# Mutational analysis of a minibinder against UPF0235 protein E6J67_04260

The target is the bacterial UPF0235 protein E6J67_04260.

Target sequence: MVSKSDRAIKGAHVSIYRWVGPDLEISVHAQPGARRTETHGIHAEAIRIRIAARAVDGAANDALLGFLAEALRVPRRRCVLISGARSRKKQVRIESPDPARAQRTLAQWLQTSS

Starting binder sequence: SKEERRRARAVRKFYRKIEKFIKKAKKSKNPEVKKHLEVLEDTLRLAKSQKDPESEIFDVFVANINHWKGRIEKALKKDKKRKKKKKKKR

In silico complex, binder last:
């Protein structure tokens, strides 16, 4: 089998998350003002995350990064908001998480879609 | 449909290719390869468990399979280059 003939199954068009070397980049659709911070399936090619923080003074962004750091078992400083500081659509980089643990966590989030 | 059958054949061929790669790569004693193989095998299992091979979730797992295969290939290439470099030093 030739890899070029596998175009139909490459999955190259989906970018909910991707690995960039050792780093993990996640697309997030953030919903501030929730009762609990938790994932809620997929929305617009991003993981939907409800955030128990108001959308003021960076509180929601800070809560989001804290949630991701805990879920992916990395120090807070390794979770970096790389785009979307003032938008619901955000890109977050997780620096050098453990790949096996990170993938299991992400798989759980993707499989609980609604 | 004809399109569904074509995709099913492509998916089966892809799995066989990845399984063959895993079998070959398991012969390596490189710890980096062993660690990445664990992730690759888990991802292949997740892809196979999907009900709908046309779903976005299946596509994410396929992309990750290709990523980890690439990481393993790079690690195997480094080992070959080191062995060649040692032989040329003589």
């Amino acid at each position: 089998m030739v890899s070029k003939s596998d175009r139909a199954i490459k999955g190259a068009h989906v970018s909910i998350y991707r690995w960039v070397g050792p780093d993990l980049e996640i697309s997030v659709h953030a919903q501030p003002g929730a009762r609990r911070t938790e994932t809620h399936g997929i929305h617009a090619e991003a993981i939907r995350i409800r955030i128990a923080a108001r959308a003021v003074d960076g509180a929601a962004n800070d809560a989001l990064l804290g949630f991701l750091a805990e879920a992916l078992r990395v120090p807070r400083r390794r979770c970096v908001l790389i785009s979307g500081a003032r938008s619901r659509k955000k890109q977050v980089r997780i620096e050098s998480p453990d790949p096996a643990r990170a993938q299991r966590t992400l798989a759980q989030w993707l499989q609980t879609s609604s | 449909s004809k399109e569904e059958r074509r995709r099913a054949r492509a998916v089966r061929k892809f799995y066989r290719k990845i399984e063959k790669f895993i079998k070959k790569a398991k012969k390596s004693k490189n710890p980096e390869v062993k660690k990445h193989l664990e992730v690759l095998e888990d991802t292949l299992r997740l892809a196979k468990s999907q009900k709908d091979p046309e779903s976005e979730i299946f596509d994410v797992f396929v992309a990750n399979i290709n990523h980890w295969k690439g990481r393993i290939e790079k690690a195997l290439k480094k080992d070959k280059k080191r062995k060649k470099k040692k032989k040329k030093k003589r």

All structures here are computer models, and every effect on binding is predicted from them rather than measured.

## 1. D59->N, N64->L and R71->K

All three mutations lie in binder helix 3. D59 rests against target G11, N64 packs against and hydrogen-bonds to target Y17, and R71 hydrogen-bonds to the backbone of target G21. Together they are a large setback for predicted binding, and the starting design is kept. The variant has no reliable pose. Leucine cannot make the asparagine's hydrogen bond, but the loss cannot be assigned to one mutation.

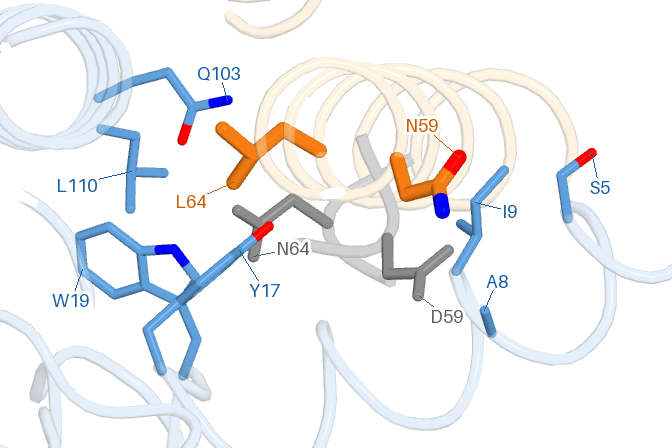
N64->L and D59->N near target Y17, W19 and Q103, with old side chains in gray, new ones in orange and target residues in blue. Only one of the repeated predictions is pictured each time, with dashes for its possible hydrogen bonds; the discussion ignores those that don't recur across predictions.

## 2. T43->V, I57->Y and W68->Y

T43, in binder helix 2, hydrogen-bonds to target Q103. In helix 3, I57 lies against target I42 and L110, and W68 against target W19 and P99. The mutations make the binder bind much worse in the prediction and are discarded. No dependable complex emerges. Removing a hydroxyl from a polar contact and adding hydroxyls at nonpolar contacts could each contribute.

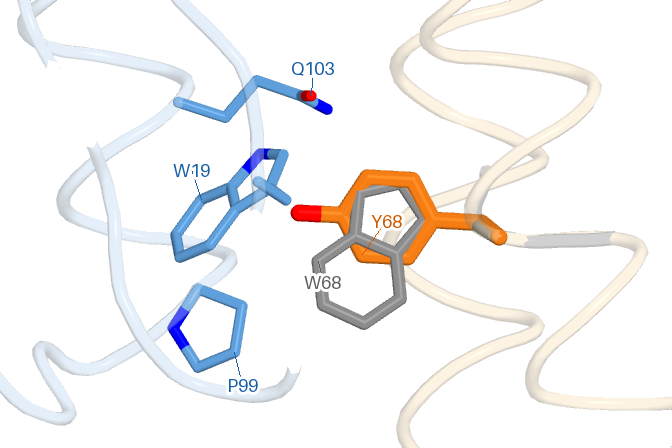
W68->Y, overlaid on the earlier pose, with target W19, P99 and Q103.

## 3. S49->Y

S49, in binder helix 2, only grazes target Q111. Swapping in tyrosine severely impairs predicted binding, so serine stays. The binder's placement becomes uncertain. So faint an original contact does not explain the loss, although there may be too little room for a large ring.

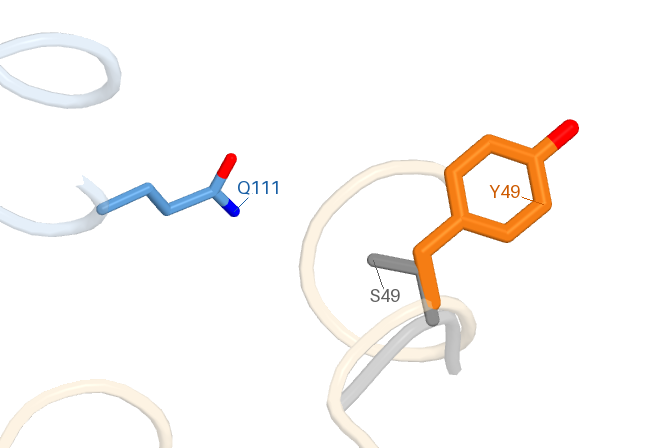
S49->Y beside target Q111.

## 4. V11->E, N64->L and W68->Y

V11, in binder helix 1, brushes target I9, while N64 bonds to target Y17 and W68 meets target W19 and P99. Relative to the starting design, predicted binding deteriorates sharply, and the set is dropped. There is no trustworthy pose to inspect. N64->L and W68->Y have each appeared in an earlier unfavorable set, but neither is isolated here.

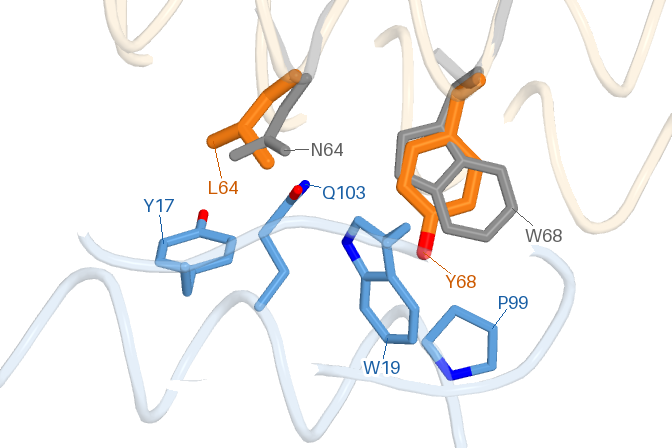
N64->L and W68->Y, overlaid on the earlier pose, with target Y17, W19, P99 and Q103.

## 5. N64->T

Here binder N64, the partner of target Y17, is changed alone. Threonine is a large improvement for predicted binding, and this variant becomes the best design so far.

T64 keeps the hydrogen bond to Y17 and now packs against target Q103. Binder H67 and R71 gain packing against target V20 and G21 respectively, while binder T43 loses its hydrogen bond to Q103. A compact side chain bearing both a hydroxyl and a methyl group may let helix 3 sit more closely against the target's strand.

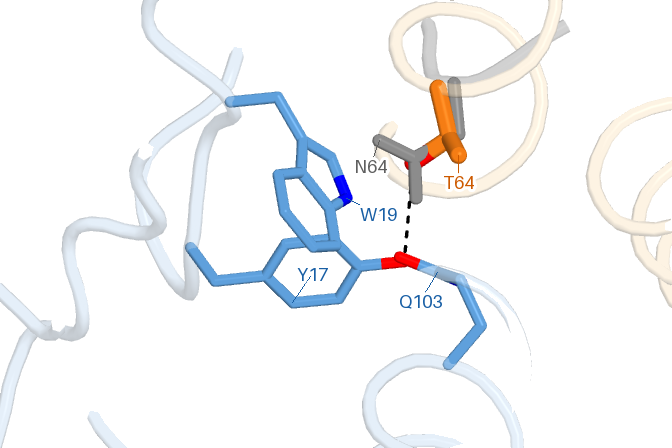
N64->T among target Y17, W19 and Q103.

## 6. D42->E

D42, in binder helix 2, has no persistent target contact. With glutamate, the binder is predicted to bind about as before, and the mutation is not retained. The longer side chain packs against target R104, and some packing appears elsewhere. Such contact with a flexible arginine may be worth little.

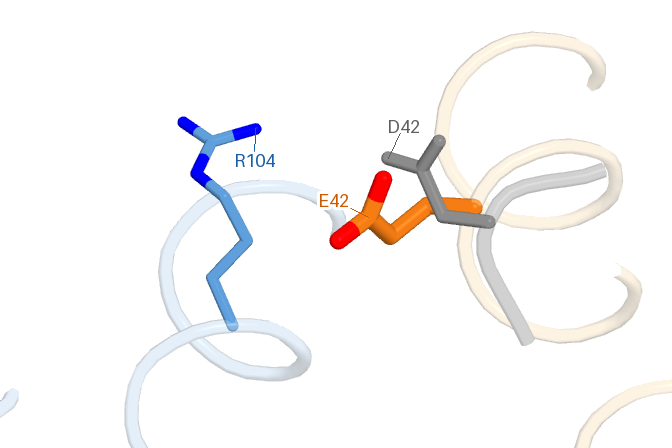
D42->E beside target R104.

## 7. R7->A

In the best design so far, R7 of binder helix 1 only skims target A8, I9 and K10. Swapping in alanine scarcely alters predicted binding, and arginine stays. A7 grazes target S3, while binder E54 and D59 pick up target K4, the latter through a salt bridge. The arginine appears dispensable, unless these new contacts offset its loss.

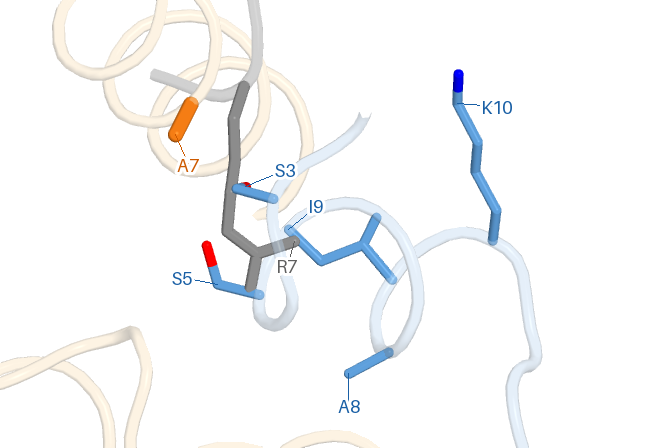
R7->A near target S3, A8, I9 and K10.

## 8. E38->R

E38, in binder helix 2, forms a salt bridge with target R104. After the charge reversal, predicted binding persists essentially unchanged, and the mutation is not adopted. R38 finds no lasting partner. The bridge probably contributes little, as is common where water competes for charged groups.

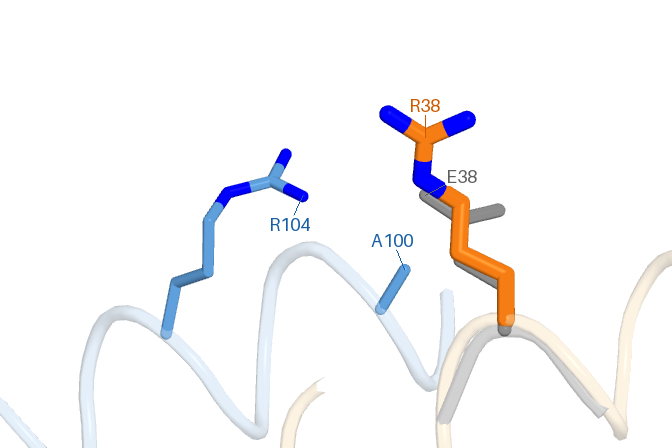
E38->R near target A100 and R104.

## 9. A63->E

A63, in binder helix 3, makes no consistent target contact. Glutamate is a neutral change for predicted binding and is set aside. E63 hydrogen-bonds to target S15, and binder D42 gains a salt bridge with target R104. These bonds may only repay the cost of stripping water from the charges.

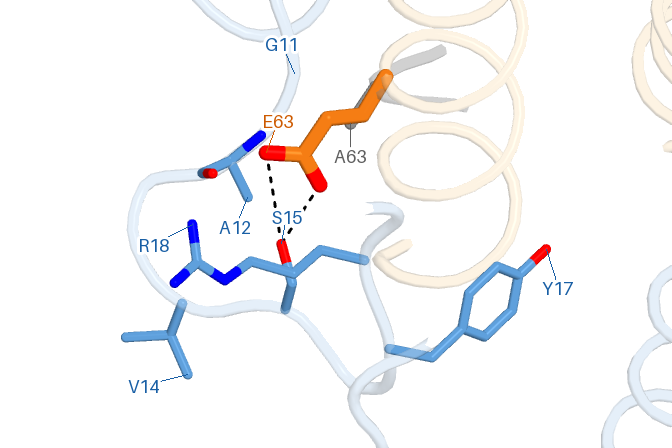
A63->E near target G11, V14, S15 and Y17.

## 10. W68->Y

Binder W68, which lies against target W19 and P99, is now mutated alone. Tyrosine makes the binder bind far worse in the prediction, so tryptophan is kept. No reliable pose remains. Both residues are aromatic, but the tyrosine hydroxyl may be forced against a nonpolar surface without a bonding partner. This mutation could by itself account for the losses in trials 2 and 4.

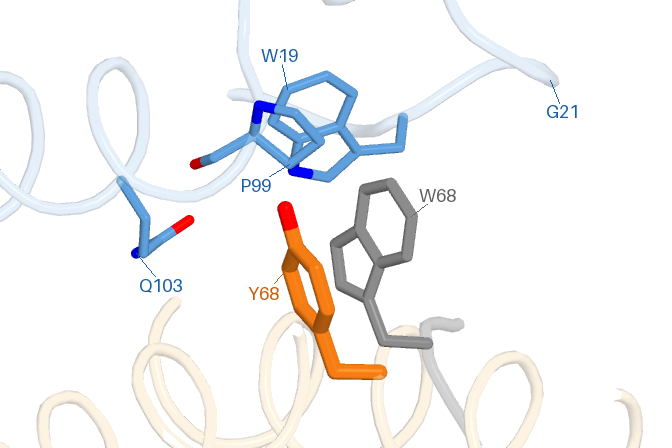
W68->Y with target W19, G21, P99 and Q103.

## 11. K17->E

K17, in binder helix 1, hydrogen-bonds to target S3 and forms a salt bridge with target D6. Swapping in glutamate has no clear effect on predicted binding, and lysine stays. E17 loses both interactions and places a negative charge near D6. This tolerance suggests that charge pairing near the target's N-terminus matters little.

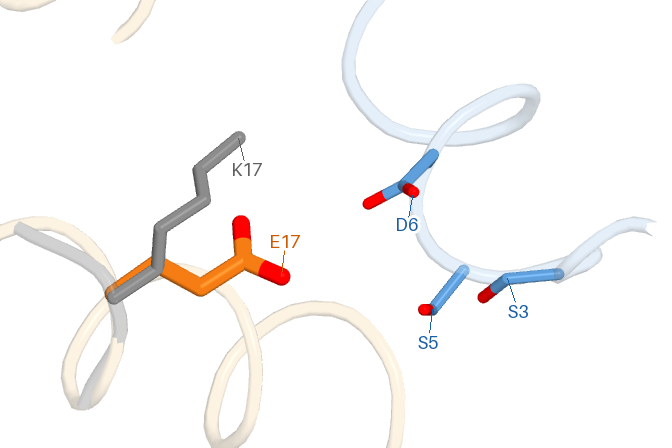
K17->E near target S3, S5 and D6.

## 12. E54->I, E56->A and T64->Q

E54, in a binder loop, has no regular target partner. In helix 3, E56 packs against target I16 and E45, with its charge close to that of E45, and T64 engages target Y17 and Q103. Relative to the best design so far, predicted binding deteriorates greatly, and none of the mutations is kept. The variant cannot be placed with confidence. Glutamine may be too long for the site threonine occupies, though the other mutations could be responsible.

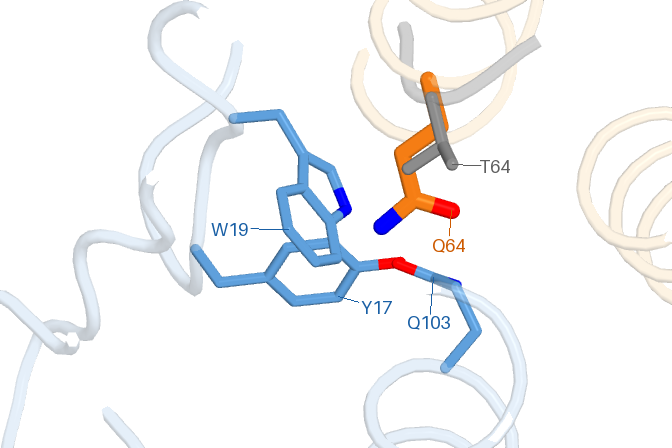
T64->Q, overlaid on the earlier pose, with target Y17, W19 and Q103.

## 13. K13->D, F14->Y and A63->R

In binder helix 1, K13 brushes target S5 and F14 packs against target D6 and I9, while A63 in helix 3 lacks a stable contact. The combination is a major setback for predicted binding and is discarded. With no dependable pose, the cause is unresolved. Candidates include aspartate's poor fit in helices, a hydroxyl near I9 and crowding by arginine.

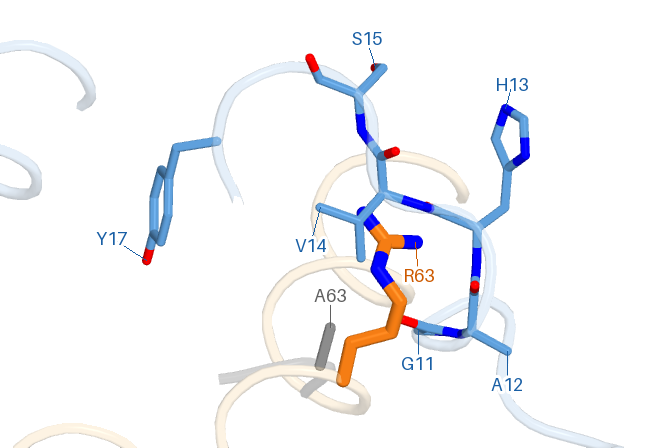
A63->R, overlaid on the earlier pose, near target G11, V14, S15 and Y17.

## 14. E38->K

Binder E38, paired with target R104, is replaced by lysine. The binder is predicted to bind much as it did, and glutamate stays. K38 has no lasting contact, and the pose shifts. The agreement with trial 8 supports the inference that this salt bridge is optional.

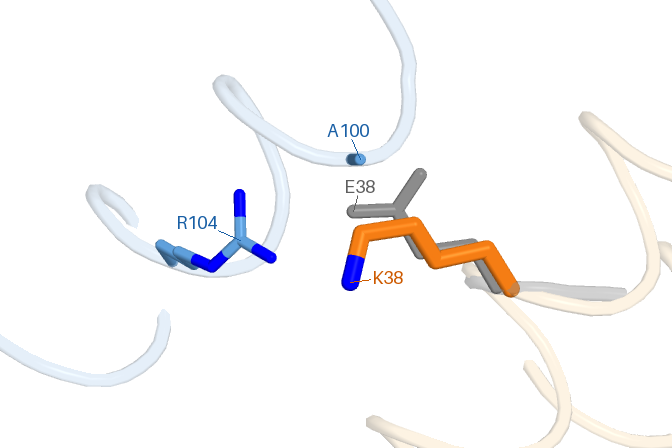
E38->K near target A100 and R104.

## 15. E56->A, N66->I and W68->F

In binder helix 3, E56 lies against target I16 and the like-charged E45, N66 grazes target D6, and W68 meets target W19 and P99. Swapped in together, the mutations boost predicted binding, and this variant becomes the best design so far.

A56 packs against target H13, I66 against target D6 and K10, and F68 preserves the contacts with W19 and P99. Hydrogen bonds form from binder K17, T43 and D59 to target S5, Q103 and H13 respectively. Binder I57 and V60 lose their packing against target I42 and I16, and T64 loses its bond to target Y17.

Relief of charge repulsion, added packing and a wholly nonpolar ring are all plausible benefits, but none can be credited separately. Phenylalanine's acceptability does support the idea that tyrosine's hydroxyl causes the loss in trial 10.

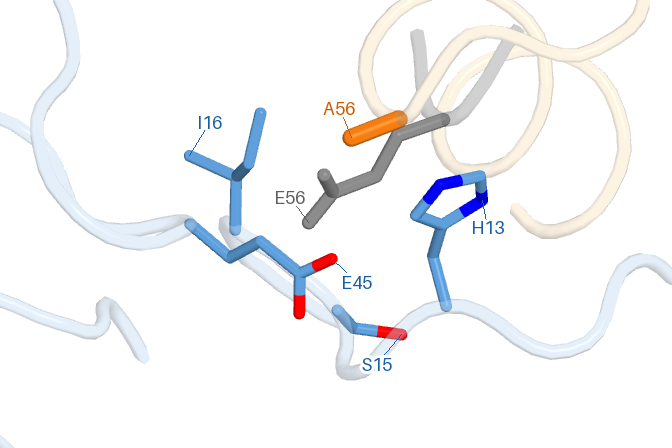
E56->A near target H13, S15, I16 and E45.

## 16. L46->Y, F61->R and H67->L

L46, in binder helix 2, lightly touches target A107 and Q111. In helix 3, F61 packs against target L110, while H67 lies along target W19, V20 and G21 and hydrogen-bonds to the backbone of W19 and G21. Predicted binding deteriorates severely, and the set is dropped. No credible pose is obtained. Arginine brings charge to a nonpolar contact and leucine cannot replace the histidine's bonds, but their effects cannot be separated from that of L46->Y.

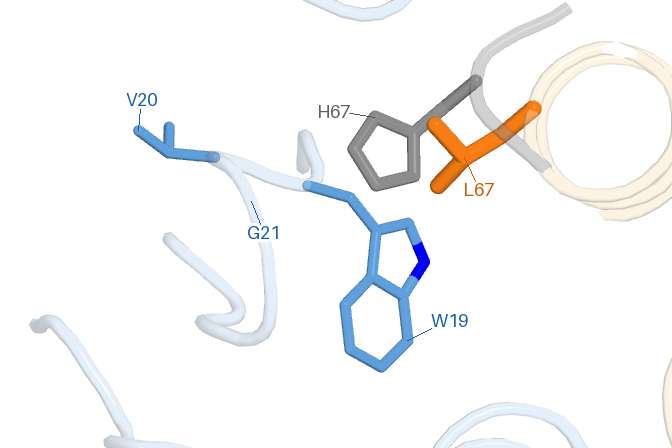
H67->L beside target W19, V20 and G21.

## 17. K35->E, S49->A and H67->Y

In binder helix 2, K35 forms a salt bridge with target D98 and packs against target P99, while S49 has no persistent contact. Binder H67 bonds to the backbone of target W19 and G21. These mutations are a setback for predicted binding and are not carried forward.

E35 puts a like charge beside D98, and A49 gains no partner. Y67 still packs against W19 and bonds to G21, but loses the W19 backbone bond and the packing against V20 and G21. Binder T64 regains its bond to target Y17 as binder T43 loses its bond to target Q103. Either repulsion or the poorer fit at position 67 could explain the decline.

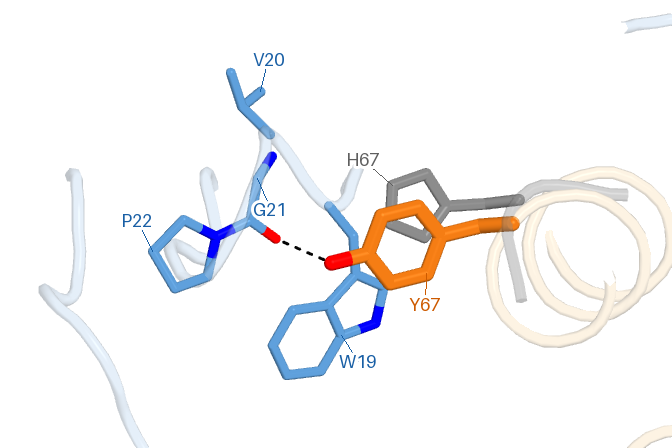
H67->Y beside target W19, V20, G21 and P22.

## 18. H67->Q

Binder H67, which lies along target W19, V20 and G21, is now changed alone. Glutamine makes the binder bind worse in the prediction, so histidine is retained. Q67 keeps the packing and backbone bond at W19 but loses V20 and G21, and binder T64 and T43 change as in trial 17. Histidine's compact ring, with a nitrogen on either side, probably spans the two backbone sites in a way that leucine, tyrosine and glutamine cannot.

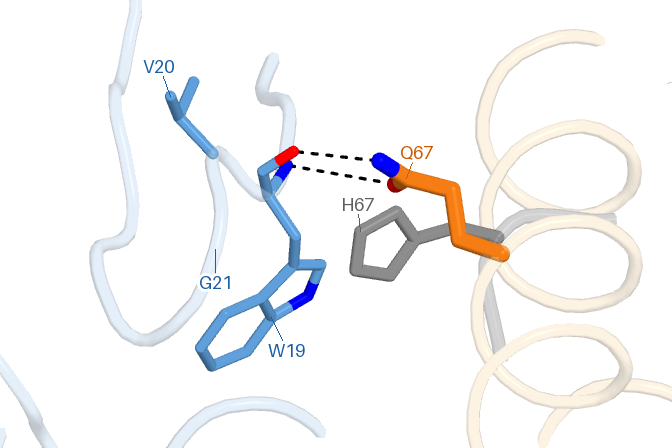
H67->Q beside target W19, V20 and G21.

## What the target wants from a binder

The best design overall comes from trial 15 and carries E56->A, N64->T, N66->I and W68->F, all in helix 3. Its interface is modelled with confidence, and its predicted binding is far better than that of the starting design.

Final binder sequence: SKEERRRARAVRKFYRKIEKFIKKAKKSKNPEVKKHLEVLEDTLRLAKSQKDPESAIFDVFVATIIHFKGRIEKALKKDKKRKKKKKKKR

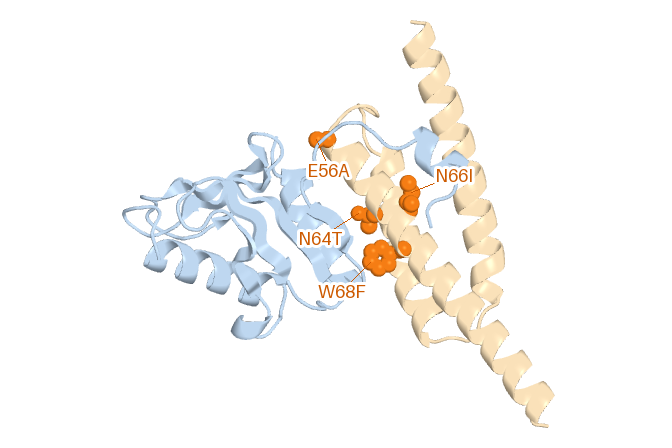
The final complex, with the target in pale blue, the binder in pale orange and side chains that differ from the start as orange spheres.

The predictions favor a binder whose helix 3 fits closely along the target from Y17 to G21. The clearest preferences are threonine at binder position 64, beside target Q103; histidine at 67, bonding to the backbone of target W19 and G21; and phenylalanine or tryptophan at 68, against target W19 and P99. Alanine at 56 and isoleucine at 66 are favored only as part of a set with F68.

Nonpolar binder side chains supply much of the remaining modelled interface, although their individual importance is untested. V11, F14 and V62 gather around target I9, I57 and F61 meet target L110, V60 meets target Y17, and V39 lies against target P99, A100 and Q103. Among the polar contacts, binder K35 pairs with target D98, and binder T43, D59 and R71 bond to target Q103, H13 and the G21 backbone respectively.

The predictions are largely indifferent to the charge changes tested singly at binder positions 7, 17, 38 and 63. They argue against tyrosine at 49 or 68 and glutamine at 67 and, on the weaker evidence of combined mutations, against leucine or glutamine at 64 and leucine or tyrosine at 67.